Editing a minibinder against a fungal flavin reductase like protein

Target, a fungal flavin reductase like domain-containing protein: MSSPFHRLLTFFSTRSPHPIPQTITLLDSLRGDLSLGLNFPISLFLALTRHLIFRNTGFFSLRIHVPSVQTSRVLLGGPGRFEIDEKRGYGLGELVGEVRRQGGGVAEVVEAVGCWGLVAARDGRVRGEEVRAYQRGEVMERVAERRRGRGDVLPFWRGGPISVDGHSWAVKKFFGVDVYKKDWKGE

Starting design, a 92-residue minibinder: MSREELEAKGAYIPPFIVPIIALVDPDARERLDELWNRAVAAARTGLPEKRAEVEENKDEIKAILKKFVDMSDDELDAILTFEIEKELERLA

The site on the target was mostly hydrophobic, with L26, L44, L48 and L52 in helices and R55, G58, F59, F60, S61 and L62 in loops. All structures and effects on binding here were computed, not measured, and may be mistaken.

The starting binder surrounded target F60 with V18 from helix 1, L32, D33 and W36 from helix 2, and I61 and L65 from helix 3, while its R29 hydrogen-bonded to the F60 backbone. Binder I13, W36 and, from helix 4, E83 lay against target F59. Binder V18 and P19 met target L62, and binder F16 met target L52. Each round applied a set of edits to the running best.

The first round, P14S/I20Y/R51A, scored above the starting design and became the running best. None of these binder positions, two in helix 1 and one in helix 3, touched the target consistently before or after, so the contacts did not explain the gain.

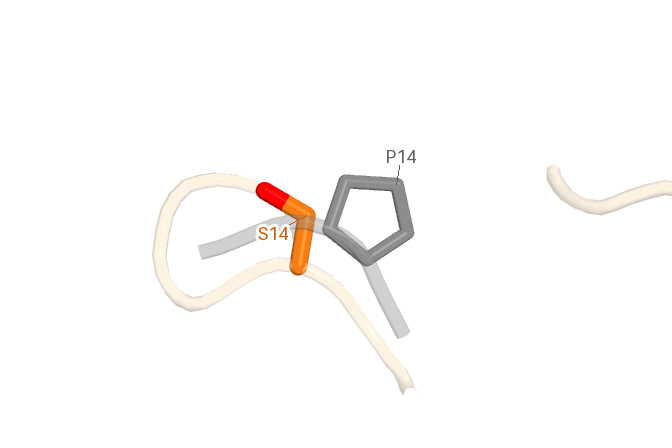
P14S, with no target residue near enough to draw; close-ups show old side chains in gray, new ones in orange and target residues in blue. In every panel, a dashed line is a polar contact in that particular model; some don't hold up in repeat predictions, and the text doesn't count them.

L32W/L65V/E83I ranked far worse than the running best. Binder L32 and L65 had flanked target F60, and E83 had rested on target F59, but the variant could not be placed reliably on the target. Enlarging one wall of the F60 pocket while shortening another may have spoiled its shape, though the change beside F59 could also have mattered.

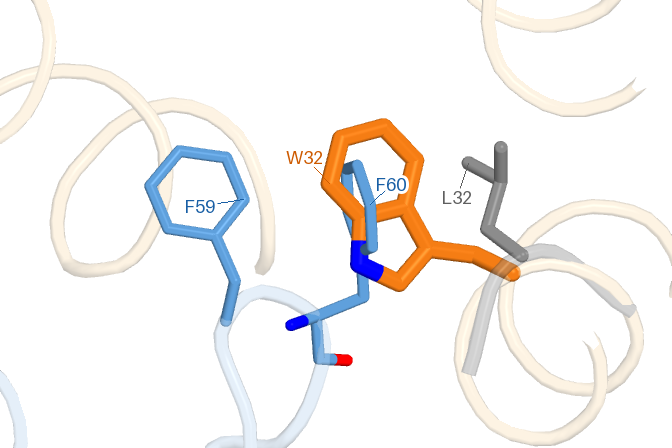
L32W near target F59 and F60, with the variant laid onto the earlier design's pose.

R29N/D33P/A52K was predicted to stabilize the complex, and all three edits were carried forward. Binder N29 gave up the arginine's hydrogen bond to the target F60 backbone, P33 touched target S61 as well as F60, and binder position 52, in helix 3, stayed clear of the target. Elsewhere, binder F16 lost target L52, while S14 settled against target F59 and hydrogen-bonded to target R55, including through the backbone. Replacing a carboxylate with a nonpolar ring beside F60 plausibly helped, as might the new role of the serine from the first round, but no edit was isolated.

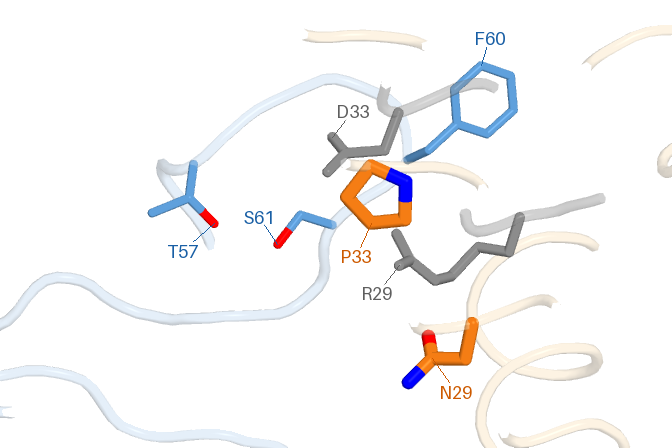
D33P and R29N beside target T57, F60 and S61.

With V18W/P33T/W36Y, the design scored far below the running best and had no trustworthy pose. All three binder positions had bordered target F60, with V18 also reaching target L62 and W36 target F59. A tryptophan may have been too large for the valine's space, and the other two edits brought hydroxyls to a greasy surface.

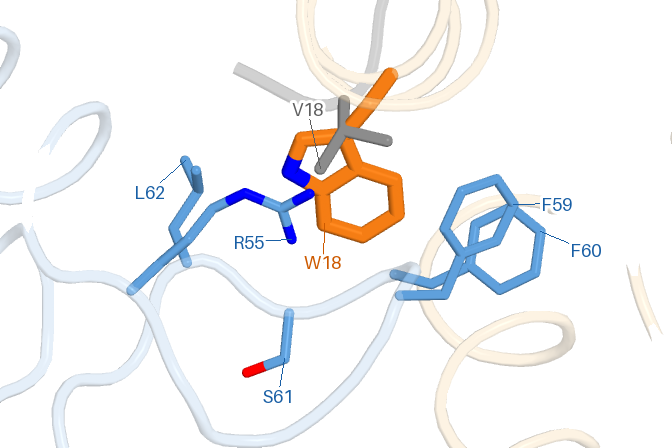
V18W among target R55, F59, F60, S61 and L62.

P19R/L65V/E83V was far less likely to bind, by the model, which found no convincing placement for it. Binder P19 had met target L62, L65 target F60, and E83 target F59. A long charged arginine seemed a poor partner for a leucine, and the two valines may have been too short to reach the aromatic rings.

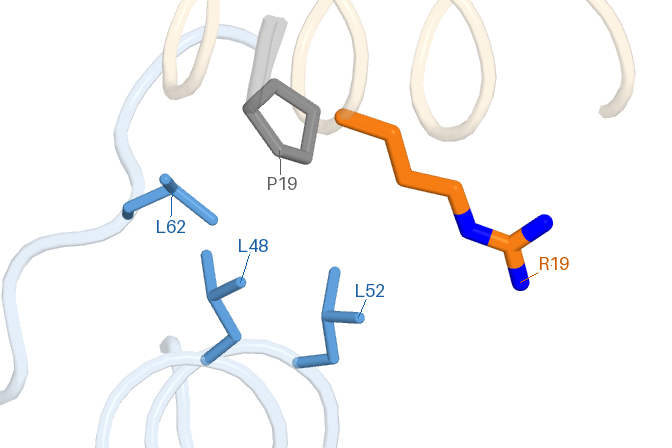
P19R near target L48, L52 and L62.

P15R/V24T/E83Q ranked better and became the running best. In binder helix 1, P15 had grazed target L52 and R55, R15 grazed only L52, and position 24 remained away from the target. Binder Q83 lay against target F59 as the glutamate had. A neutral amide of the same length may have been easier to hold against the ring, although the contacts changed too little to explain the gain.

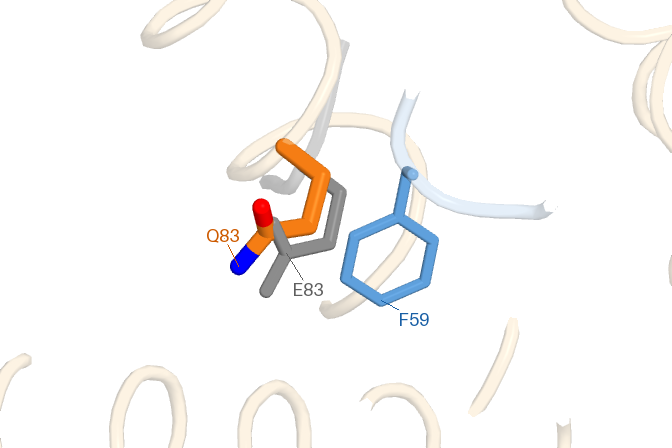
E83Q beside target F59.

R15G/A22K/Q83L was predicted to destabilize the complex greatly, leaving no dependable pose. Binder R15 had brushed target L52, A22 in helix 1 had brushed target L26 and L62, and Q83 had met target F59. Lysine put bulk and charge next to two leucines, and glycine may have loosened helix 1. Like isoleucine and valine before it, leucine at binder position 83 appeared only alongside other edits, so its own effect was unknown.

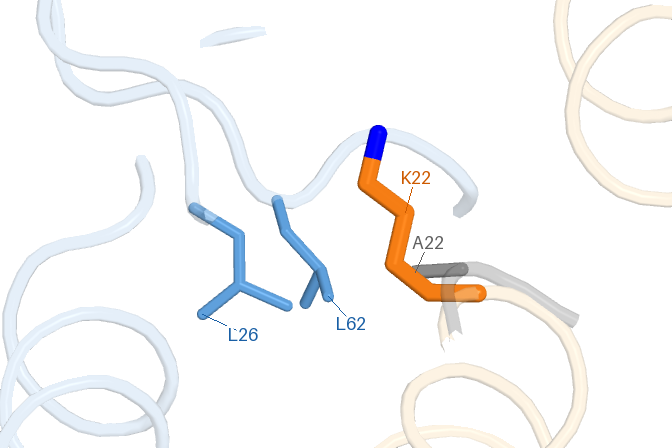
A22K near target L26 and L62.

A22P/P33I/W36F scored below the running best. Binder I33 still touched target F60 and S61, and F36 still touched target F59 and F60. Binder P22, however, grazed only target L62 and no longer L26, and nearby binder V18 lost L62. Proline lacks the backbone NH that a helix uses for hydrogen bonding, so it may have distorted this part of helix 1.

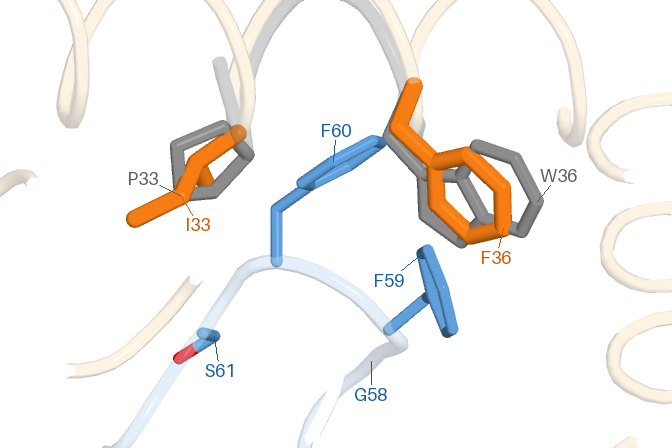
W36F and P33I beside target G58, F59, F60 and S61.

W36F/I79L/E85A ranked about level with the running best and was not kept. Binder F36 met target F59 and F60 as the tryptophan had, and the two helix 4 positions made no lasting contact in either design. The smaller aromatic ring therefore seemed adequate, which pointed to A22P or P33I as the likelier cause of the previous round's loss.

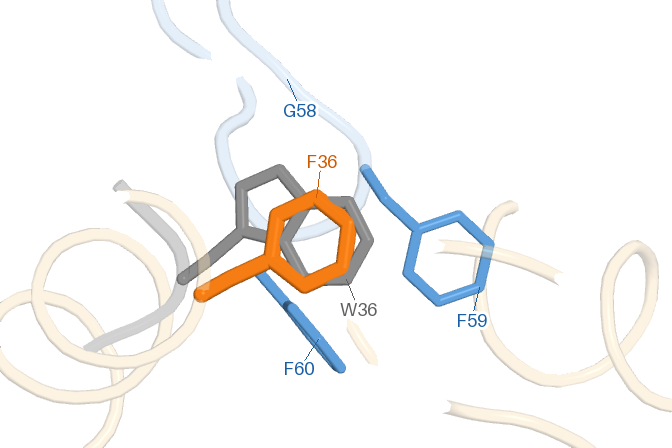
W36F beside target G58, F59 and F60.

P19G/P33L/I61V ranked far worse. Binder L33 kept target F60 and S61, and V61 kept F60, but G19 lost the proline's contact with target L62. Binder E87 newly touched target G58 and hydrogen-bonded to the target F59 backbone, evidently without making up the loss. Glycine offered L62 no side chain and made the backbone more flexible, a plausible cost, though the other edits may have shared in it.

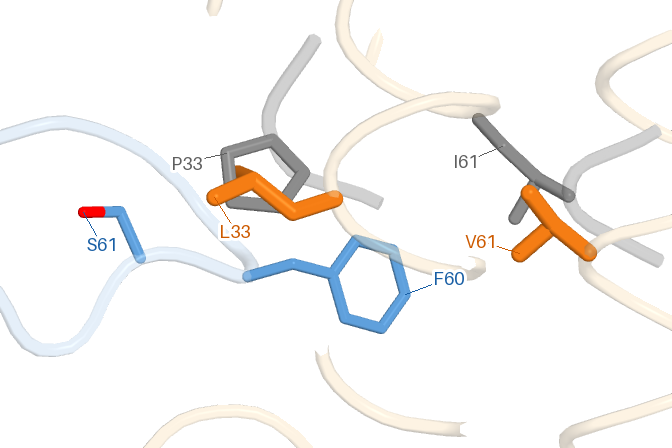
P33L and I61V beside target F60 and S61.

By the model, L23Y/L32H/I61H was far less likely to bind, and its position on the target was uncertain. In the running best, binder L23 in helix 1 lay against target L48, while L32 and I61 lined the pocket for target F60. The histidines probably made that pocket too polar, and tyrosine may have fitted poorly among the target's leucines.

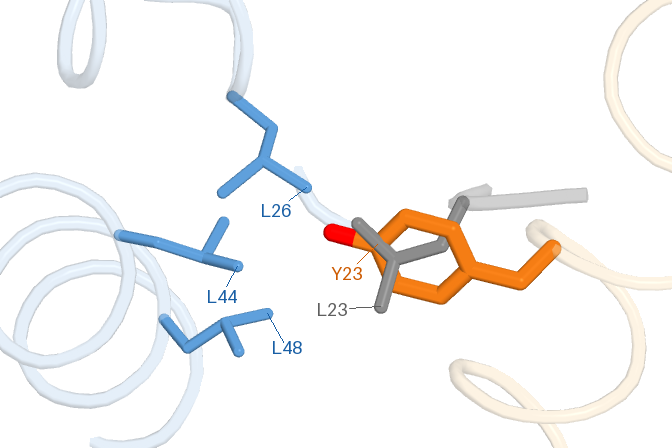
L23Y near target L26, L44 and L48.

G10A/L23K/P33L also scored far below the running best, with no reliable pose. Binder G10 in helix 1 had skimmed target F59, L23 had covered target L48, and P33 had met target F60 and S61. Lysine on a hydrophobic patch was one likely cost, but even an added methyl might have crowded F59, and P33L had already featured in a large loss.

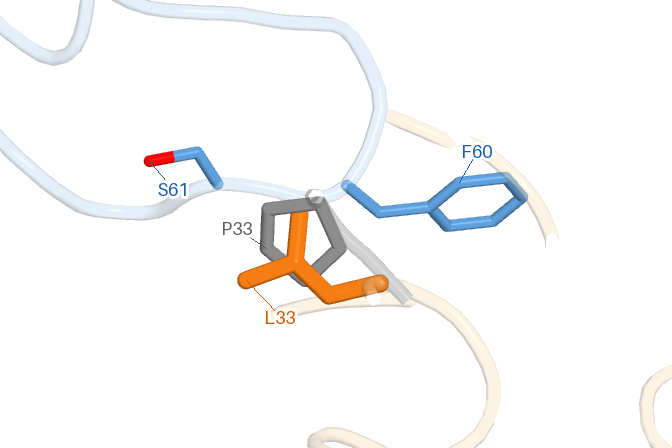
P33L near target F60 and S61.

A22L/I61V/L80F was predicted to destabilize the complex substantially. Binder L22 made fuller contact with target L62 than the alanine had, and V61 kept target F60, but F80 in helix 4 only grazed target F59, where L80 had met F60. Binder P19 gained target L52, and E87 hydrogen-bonded to the target F59 backbone. Meanwhile, binder V18 lost L62 and P33 lost both F60 and target S61. The larger side chains seemed to have shifted the binder, trading away central contacts for others.

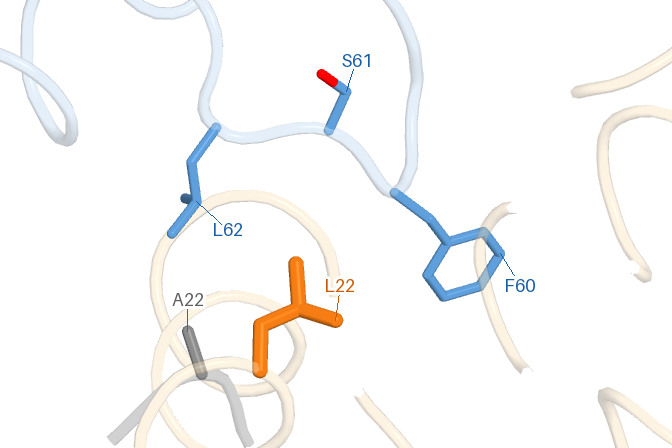
A22L near target F60, S61 and L62, with the old binder laid onto the new pose.

S14V/R15M/L23R ranked far worse than the running best. Binder V14 touched target R55, F59 and L62 but lost the serine's hydrogen bonds to R55. Binder M15 sat more firmly on target L52, whereas R23 left target L48. Binder P19 also lost L62, and P33 lost target F60 and S61. The added nonpolar contact apparently could not replace the polar anchor and the leucine pairing.

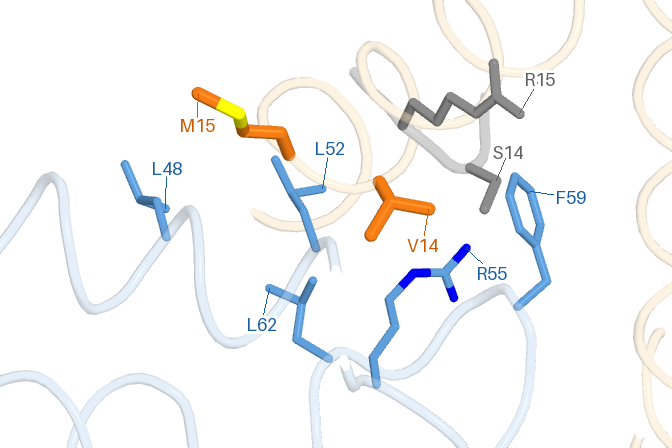
S14V and R15M among target L48, L52, R55, F59 and L62.

For S14W/V18L/L23V, the score fell far below the running best, and no credible pose emerged. Tryptophan removed the binder hydroxyl beside target R55, leucine added bulk where binder V18 had met target F60 and L62, and valine shortened the reach toward target L48. All three side chains were hydrophobic, suggesting that this face of helix 1 needed a particular fit.

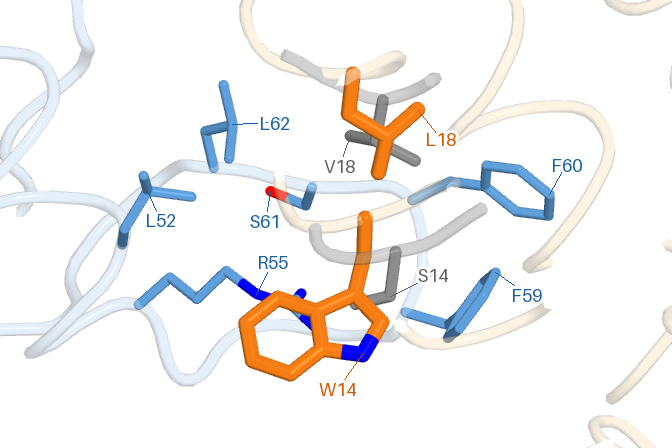
V18L and S14W among target L52, R55, F59, F60, S61 and L62.

S14A/A22H/L65R was far less likely to bind, by the model, and could not be positioned with confidence. Alanine was small like binder S14 but had no hydroxyl to offer target R55. Histidine enlarged binder position 22 beside target L26 and L62, and arginine brought a charge to the pocket for target F60. Any of these might have accounted for the loss.

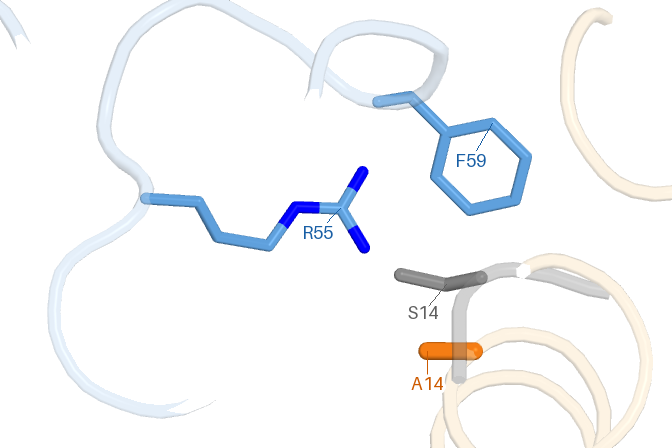
S14A near target R55 and F59, with the variant laid onto the earlier design's pose.

A22G/L32A/L65R ranked far worse, again without a well-defined pose. Binder L32 and L65 had both enclosed target F60, so the edits probably hollowed out one side of its pocket and put a charge on another. Glycine also removed the binder methyl that had brushed target L26 and L62.

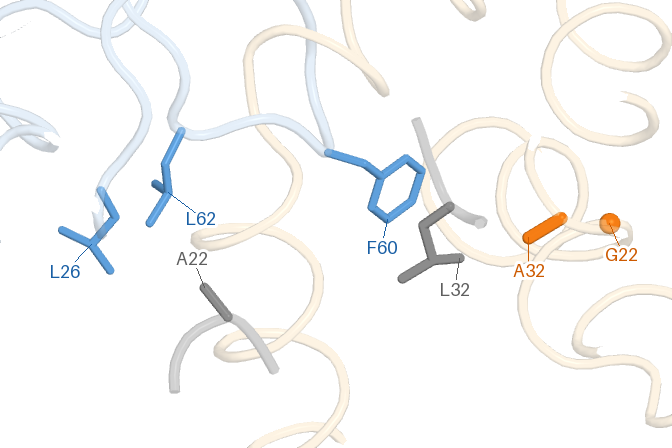
A22G and L32A near target L26, F60 and L62, with the variant laid onto the earlier design's pose.

I13E/L23I/L65F scored far below the running best. Binder I23 kept target L48, F65 kept target F60, and A22 moved into fuller contact with target L62. Binder E13, though, only grazed target F59, against which the isoleucine had rested. A carboxylate in place of that nonpolar cover was the most visible defect, although the larger F65 might also have strained the pocket.

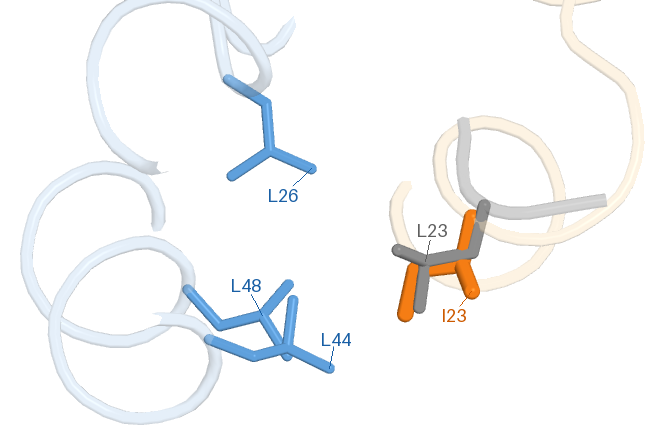
L23I beside target L26, L44 and L48.

The best design overall came from round six and ranked far better than the start, with a confidently predicted interface. It carried P14S/I20Y/R51A, R29N/D33P/A52K and P15R/V24T/E83Q.

Final design: MSREELEAKGAYISRFIVPYIALTDPDANERLPELWNRAVAAARTGLPEKAKEVEENKDEIKAILKKFVDMSDDELDAILTFQIEKELERLA

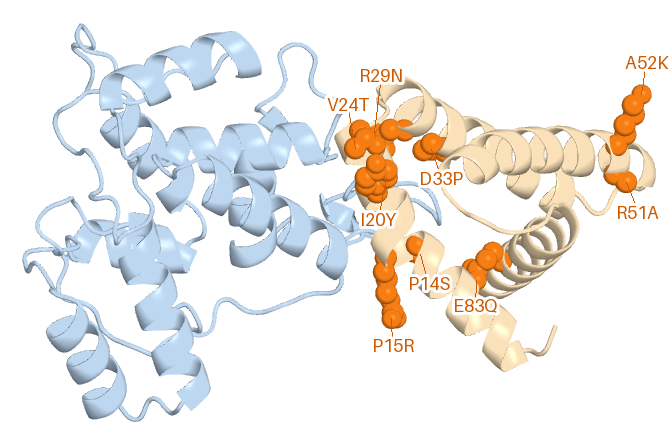
The whole final complex, with the target in pale blue, the binder in pale orange and side chains that differ from the start as orange spheres.

Because edits came in groups, the preferences at single positions remained inferences. Above all, the predictions favored a close-fitting nonpolar pocket for target F60, made of binder V18, L32, P33, W36, I61, L65 and L80. Phenylalanine seemed tolerable at binder position 36, but every variant that resized the other pocket residues or made them more polar ranked worse. Around target F59, the predictions favored hydrophobic I13, an aromatic ring at 36 and neutral Q83 on the binder, with the small, polar S14 also hydrogen-bonding to target R55. The target's leucines were best served by binder V18 and P19 against L62, L23 against L48, and an alanine at 22 beside L26 and L62.

The changes to avoid, by these predictions, were new charges against the target's phenylalanines and leucines, extra bulk at binder positions 18 and 22, and loss of the serine at 14. A new contact at the edge was no sign of improvement when the fit around target F59, F60 and L62 suffered.